The target is a DotI/IcmL family type IV secretion protein from Klebsiella pneumoniae, or one domain of it: MMDFANRTMIKSLSLNFVNYENQLTSVRGDFSAEGYVSFRKALSDSGLLKDISEKRLNVKLSTTPGTLITEGLIRGTKTYAWQYRIPVTVQLVGQAQDYRPQPYDLMVQVRRVKEDEDPRGIQVAQAILKPRNY

The starting design is an 83-residue minibinder: SNLRTEYVYLKVKVKDGKALEPEEVLKKYPKDIIEKLAKEAGLSLEDDAEKLSKYVGKVLSILIPGKDPNIATYLIEVTFVDN

Predicted structure:
Amino acid sequence: MMDFANRTMIKSLSLNFVNYENQLTSVRGDFSAEGYVSFRKALSDSGLLKDISEKRLNVKLSTTPGTLITEGLIRGTKTYAWQYRIPVTVQLVGQAQDYRPQPYDLMVQVRRVKEDEDPRGIQVAQAILKPRNY
Amino acid sequence: SNLRTEYVYLKVKVKDGKALEPEEVLKKYPKDIIEKLAKEAGLSLEDDAEKLSKYVGKVLSILIPGKDPNIATYLIEVTFVDN
């Protein structure tokens, strides 16, 4: 599950200013409906989406090995989930300058889903991008 | 930059086969939440007590591990004012 969380978040966050709308559409299938809303909120609240679109910046993402915080059933359901914390560095790259890399933690929840929802049986159900050391 | 958001994980014993409701956890374990918030925010319980006491908590998820079904893990979003 860690590898899926890592690959999905790298694909979802490594946005470029030319193609970011298509990139966001292409990753939607890796998320539950709730998870995609959470991810889009994370992009909006962080200011990354504004920087990409208005300042014509690309995101260079680097990750380090994450940590499984916990796993189990979501309370009151039969839905199994994994909760990860993934340290990342986000660097905005422009034509004239590169910005200083900034550390964040990704708080990612992966949920087991039915095979008819996803052939892999898993989706990202929560994504939070938290600045580190503010 | 008035508001700062931190995310803490709190492990709470399951009572009589059921996990406590979010509002109940937020009311019963404020000291535990404050301690974890201080650690995540890099603040001192003594020097930054006012900041730490003025937080708003929201439970985002509750997971019950199969290996230890007597413990529920709460992911709590904690918002407070940071100068």

The site lies mostly on the target's β-strands. The binder's second strand runs alongside target Leu73 and Arg75, joined to them by backbone hydrogen bonds. On its first strand, Tyr7 lies against target Ile128 and Lys130, Tyr9 meets target Ile69, Gln83 and Met107, and Glu6 pairs with target Lys130. Nothing here has been assayed; all structures and effects on binding are a model's predictions.

## Design 1: p.Glu6Arg

For p.Glu6Arg, predicted binding to the target is far lower than that of the starting design. Binder Glu6 forms a salt bridge with target Lys130, whereas arginine only grazes target Tyr134. Binder Ile64 also loses its packing against target Arg75. The charge reversal probably costs twice, removing an attraction and placing a positive group near the lysine. The starting design remains the current lead.

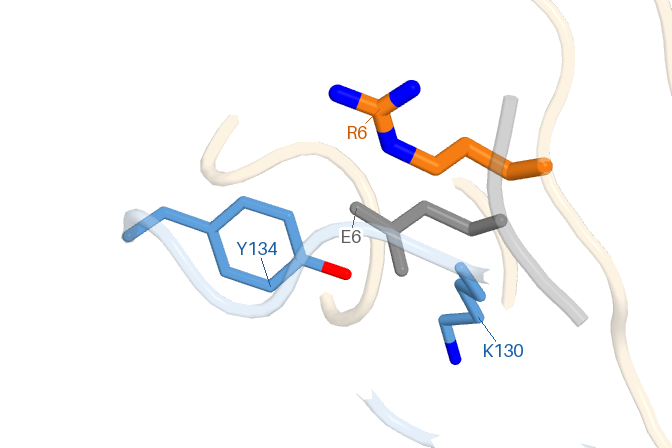
The p.Glu6Arg mutation, with the old side chain in gray, the new one in orange, and target Lys130 and Tyr134 in blue. Throughout, dashed lines are the polar contacts of just the one model drawn; only those that persist from model to model count as bonds in the text.

## Design 2: p.Leu75Phe

The p.Leu75Phe form of the binder is predicted to grip the target more tightly. From the third strand, leucine scarcely reaches target Gln83, Met107, Gln126 and Ile128, while phenylalanine settles against the last three. The larger ring appears to fill space that leucine leaves open. Elsewhere, binder Leu63 exchanges contact with target Ile74 for Glu71. This design becomes the current lead.

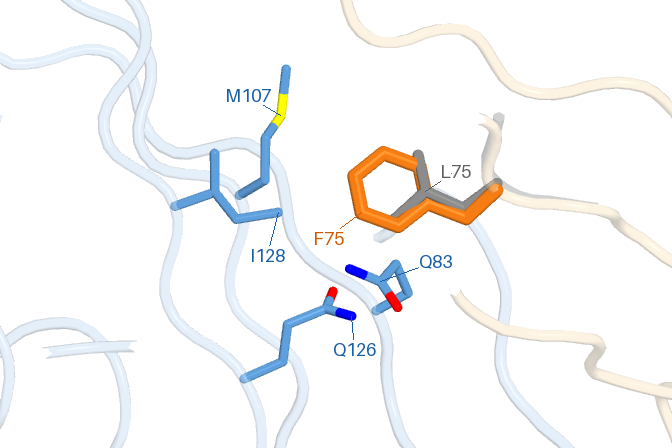
The p.Leu75Phe mutation beside target Gln83, Met107, Gln126 and Ile128.

## Design 3: p.Lys11Arg and p.Phe75Trp

Should p.Lys11Arg and p.Phe75Trp be adopted, the target is expected to be held more weakly. On the first strand, arginine loses lysine's faint contact with target Ile69 and Thr70. Tryptophan keeps the partners of binder Phe75 and adds target Gln83, and binder Leu63 regains target Ile74. These contacts do not explain the decline, and neither mutation can be blamed alone. Both are discarded.

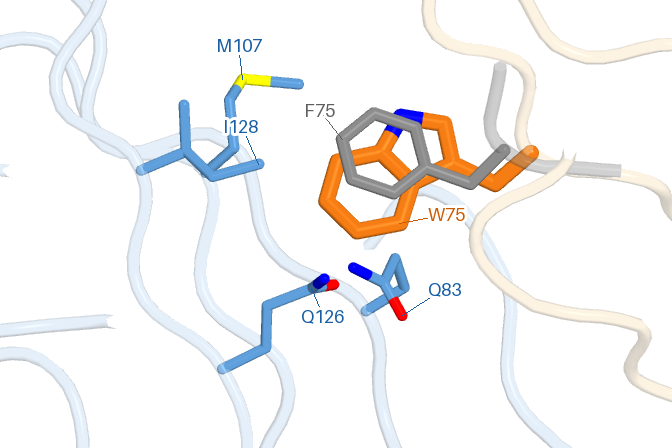
The p.Phe75Trp mutation beside target Gln83, Met107, Gln126 and Ile128.

## Design 4: p.Pro65Asp

As long as p.Pro65Asp is included, the binder is predicted to outbind the current lead. At this second-strand position, either residue only brushes the target around Glu71 and Gly72. The gains lie elsewhere: binder Gly66 forms a backbone hydrogen bond with target Glu71, and binder Lys11 bonds to the backbone of target Ile69. Proline restricts the backbone and lacks an amide hydrogen, so replacing it plausibly lets the strand pairing extend. The mutation is carried forward.

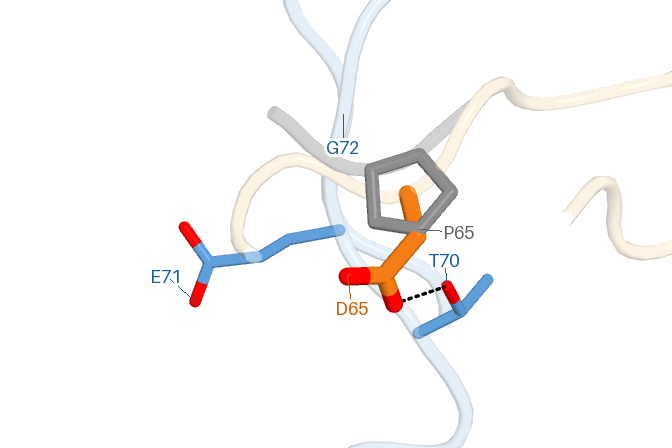
The p.Pro65Asp mutation near target Thr70, Glu71 and Gly72.

## Design 5: p.Arg4Lys and p.Ser61Gly

The pair p.Arg4Lys and p.Ser61Gly is flagged as probably indistinguishable from the current lead in predicted binding. Neither residue at position 4, on the first strand, touches the target steadily. On the second strand, glycine gives up serine's marginal contact with target Gln83 and Gln109, so there seems little to lose. Neither mutation is kept.

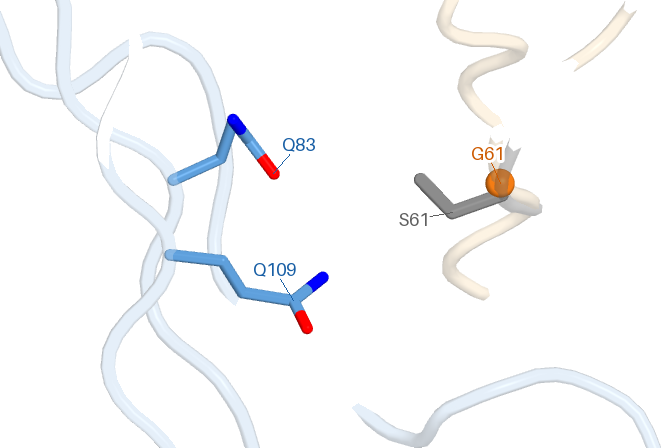
The p.Ser61Gly mutation near target Gln83 and Gln109.

## Design 6: p.Tyr7Asp

For p.Tyr7Asp, computed binding is far lower. In the current lead, Tyr7 covers target Met107, Ile128 and Lys130; aspartate retains only Lys130. A short, charged side chain is probably a poor substitute for a ring over methionine and isoleucine, even with a lysine nearby. A new salt bridge between binder Glu40 and target Lys130 does not make up the loss, and Tyr7 stays.

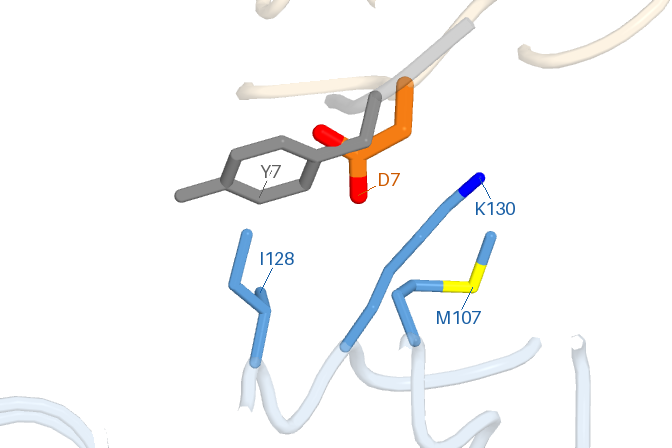
The p.Tyr7Asp mutation with target Met107, Ile128 and Lys130.

## Design 7: p.Glu6Leu

The p.Glu6Leu form is modelled as gripping the target less tightly. Leucine skims target Lys130 but cannot form glutamate's salt bridge, and binder Tyr7 loses contact with target Met107. The penalty is smaller than that seen with arginine, which suggests that position 6 prefers a negative charge to none, and none to a positive one. Glu6 is retained.

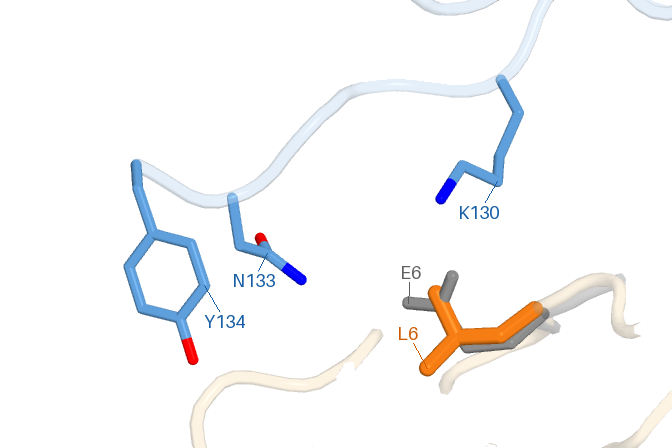
The p.Glu6Leu mutation with target Lys130, Asn133 and Tyr134.

## Design 8: p.Glu40Lys

Should p.Glu40Lys be adopted, the target is expected to be held about equally tightly. Glu40, in the binder's first helix, forms a salt bridge with target Arg85 but also sits near the like charge of target Asp105. Lysine makes no lasting contact, so an attraction and a repulsion may vanish together and cancel. The bond from binder Lys11 to target Ile69 also disappears. The current lead stands.

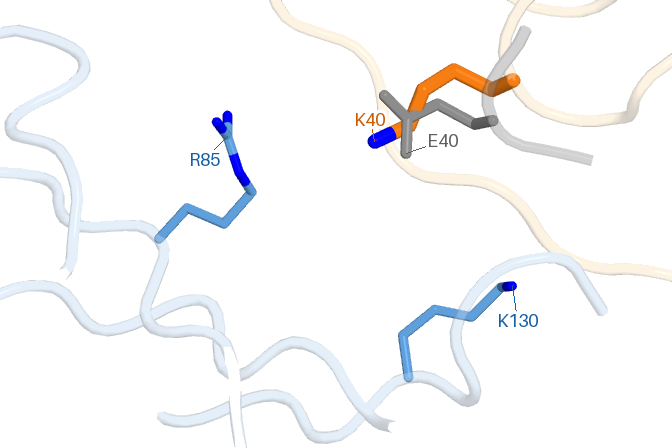
The p.Glu40Lys mutation with target Arg85 and Lys130.

## Design 9: p.Gly66Met

With p.Gly66Met included, the binder is predicted to track the current lead closely. This loop residue keeps its backbone hydrogen bond to target Glu71, and the new side chain rests against target Glu71 and Tyr80. Binder Glu40 gains a salt bridge to target Lys130, while binder Leu63 loses contact with target Glu71. The backbone bond, which both residues supply, may be what matters here. The mutation is not kept.

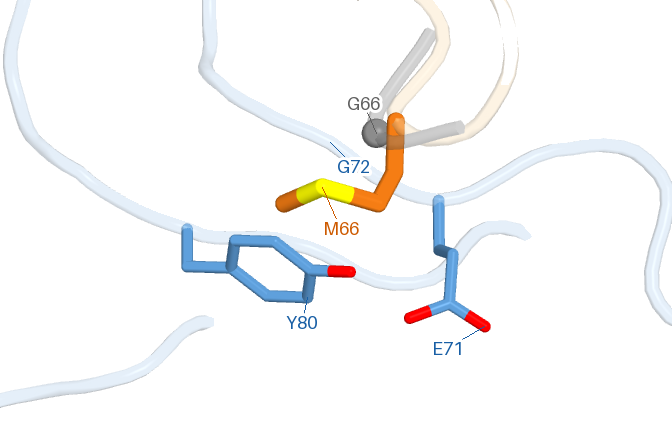
The p.Gly66Met mutation beside target Glu71, Gly72 and Tyr80.

## Design 10: p.Leu63Tyr

The prediction flags p.Leu63Tyr as probably indistinguishable from the current lead. On the second strand, leucine contacts target Thr70, Glu71 and Ala81. Tyrosine gives up Glu71 but reaches target Gln83 and Gln109, hydrogen bonding to both. Binder Arg4 now meets target Asn133, and binder Phe75 trades target Gln126 for Gln83. Polar groups must shed water to bond at an interface, which may offset the gain. Leu63 stays.

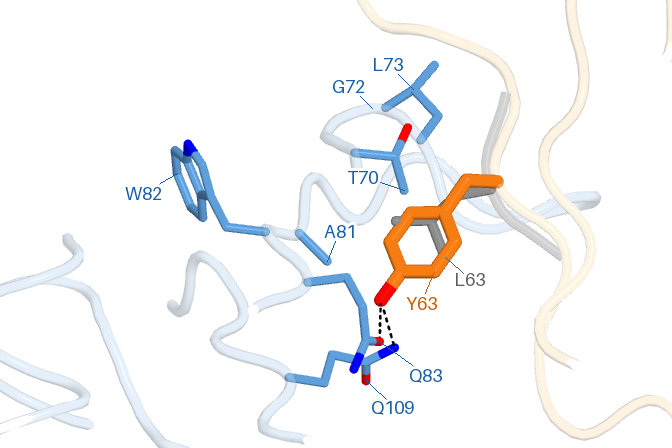
The p.Leu63Tyr mutation among target residues including Thr70, Ala81, Gln83 and Gln109.

## Design 11: p.Glu6Leu and p.Leu63Asn

For p.Glu6Leu with p.Leu63Asn, predicted binding is far lower. The salt bridge to target Lys130 is lost again, and asparagine keeps target Thr70 but not Glu71 or Ala81. Because p.Glu6Leu alone costs less against the same lead, p.Leu63Asn probably adds to the damage. Leucine and tyrosine both offer a nonpolar surface that reaches target Ala81, which the small, polar asparagine lacks. The pair is discarded.

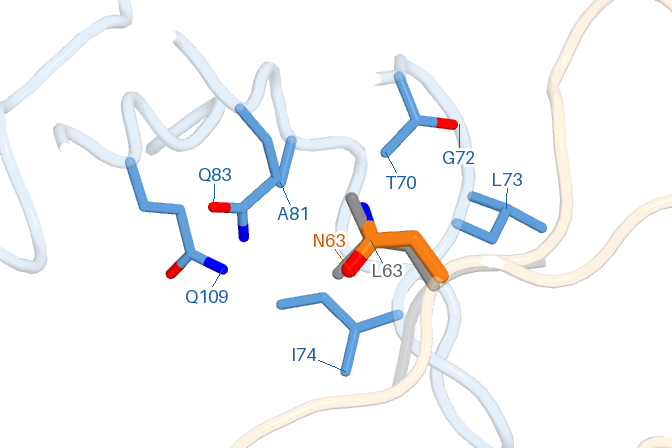
The p.Leu63Asn mutation among target residues including Thr70, Ile74 and Ala81.

## Design 12: p.Tyr9Phe and p.Val25Ala

The form carrying p.Tyr9Phe and p.Val25Ala is predicted to grip the target more tightly. Without its hydroxyl, the ring at position 9 loses a hydrogen bond to target Gln83, but it still lies against target Ile69 and Gln83 and now reaches Met107. Position 25, in the first helix, makes no steady target contact in either form. The backbone of binder Ala19 also gains a hydrogen bond to target Arg75. A less polar ring may suit this patch, although an indirect effect of the alanine cannot be excluded. Both mutations enter the current lead.

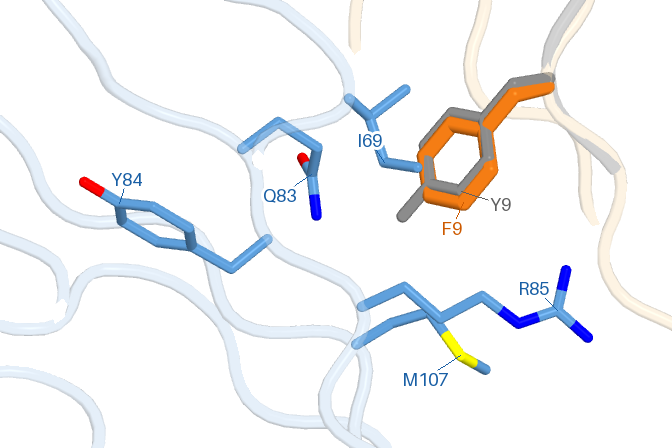
The p.Tyr9Phe mutation among target residues including Ile69, Gln83 and Met107.

## Design 13: p.Leu20Tyr

Should p.Leu20Tyr be adopted, the computed hold on the target stays about the same. From this binder loop, leucine and tyrosine alike make only glancing contact with target Arg75, so the larger ring apparently finds nothing more to cover. The mutation is set aside.

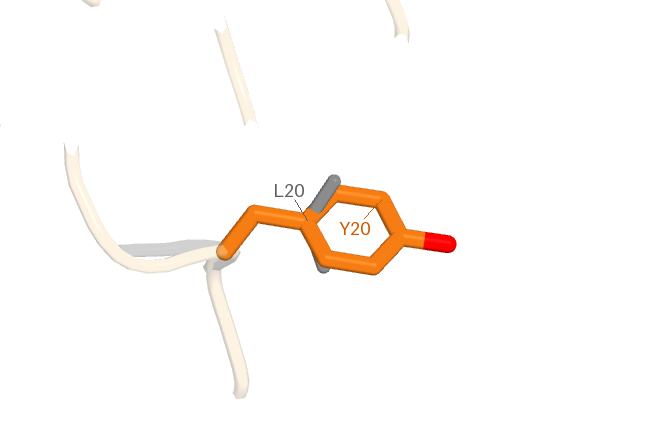
The p.Leu20Tyr mutation, with no target residue close enough to be drawn.

## Design 14: p.Glu21Asp

With p.Glu21Asp in place, the binder is expected to track the current lead closely. Loop residue Glu21 forms a salt bridge with target Arg75 in the starting design, but hardly reaches it in the current lead. Aspartate preserves both the charge and the faint contact, which may explain the indifference. Glu21 remains.

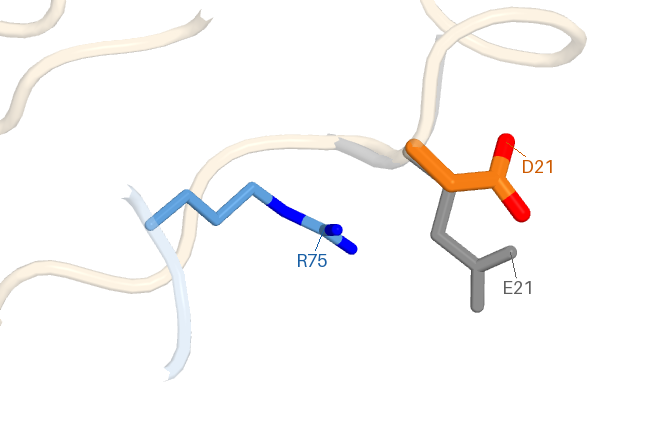
The p.Glu21Asp mutation near target Arg75.

## Design 15: p.Leu60Ile and p.Ile64Leu

The prediction flags p.Leu60Ile with p.Ile64Leu as probably no different from the current lead. Both mutations exchange isomers on the second strand. Position 60 stays at the fringe of target Gln126 and Ile128, and position 64 keeps its backbone hydrogen bond to target Leu73, so the strand seems undisturbed. Binder Glu40 loses its salt bridge with target Arg85 and lies near target Asp105, without evident cost. Neither mutation is kept.

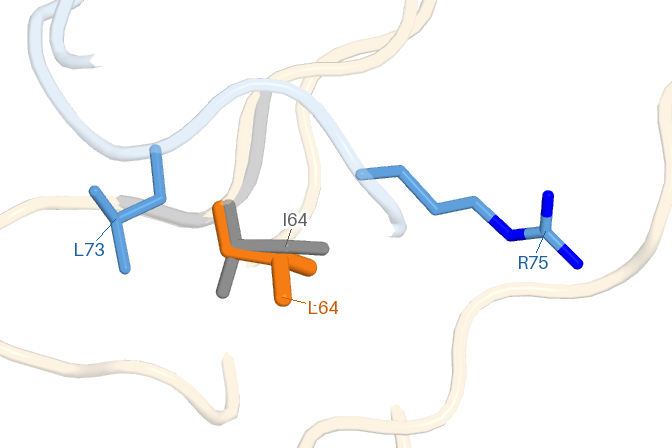
The p.Ile64Leu mutation beside target Leu73 and Arg75.

## Design 16: p.Lys11Gly

For p.Lys11Gly, predicted binding is steady. Glycine loses the hydrogen bond to the backbone of target Ile69 and makes no stable contact in its place. That bond also disappears without penalty in design 8, so it probably contributes little. The current lead is unchanged.

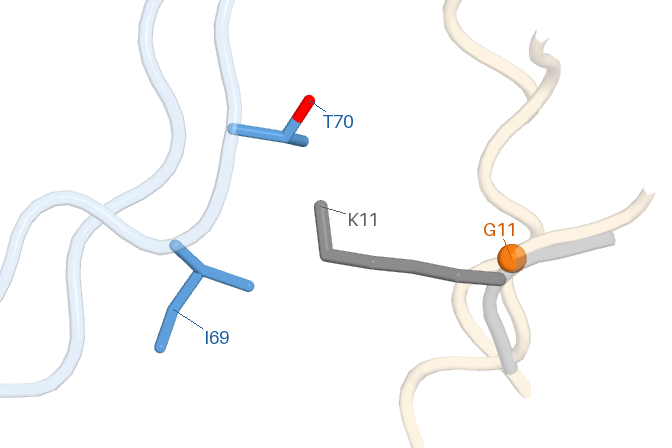
The p.Lys11Gly mutation near target Ile69 and Thr70.

## The final design

The best design overall is design 12, which carries p.Tyr9Phe, p.Val25Ala, p.Pro65Asp and p.Leu75Phe: SNLRTEYVFLKVKVKDGKALEPEEALKKYPKDIIEKLAKEAGLSLEDDAEKLSKYVGKVLSILIDGKDPNIATYFIEVTFVDN

It is predicted to bind far better than the starting design, and its interface is modelled with confidence.

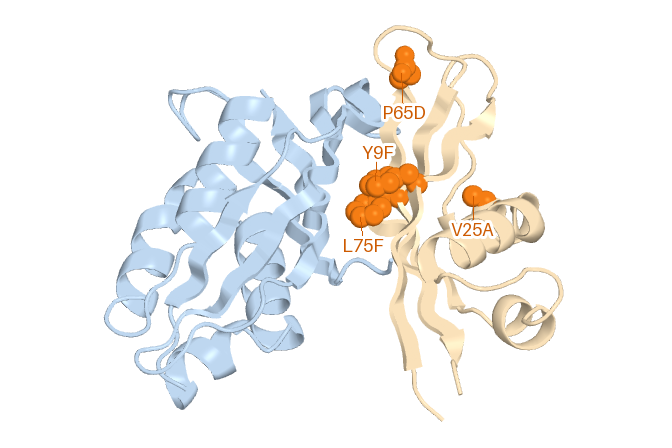
The whole final complex, with the target in pale blue, the binder in pale orange and the side chains that differ from the start as orange spheres.

## What the target wants

The predictions favor a binder that pairs a strand with the target's backbone and lays aromatic rings over the surface around target Met107 and Ile128. Binder positions 62, 64 and 66 supply the pairing, to target Arg75, Leu73 and Glu71, with aspartate preferred to proline at binder position 65. The favored rings are Tyr7, Phe75 and probably Phe9, although the last is tested only alongside p.Val25Ala. Binder position 6 is best left acidic, facing target Lys130, and position 63 suits a sizeable, largely nonpolar side chain such as leucine or tyrosine.

The predictions argue against removing or reversing the charge at position 6, and against small polar residues at position 7 and probably 63. Tryptophan at 75 is suspect, though never tested alone. Added contacts at positions 63 and 66 bring no computed gain, and those of binder Lys11 and Glu40 appear dispensable. The salt bridge, aromatic packing and strand pairing at the heart of the site are the features to preserve first.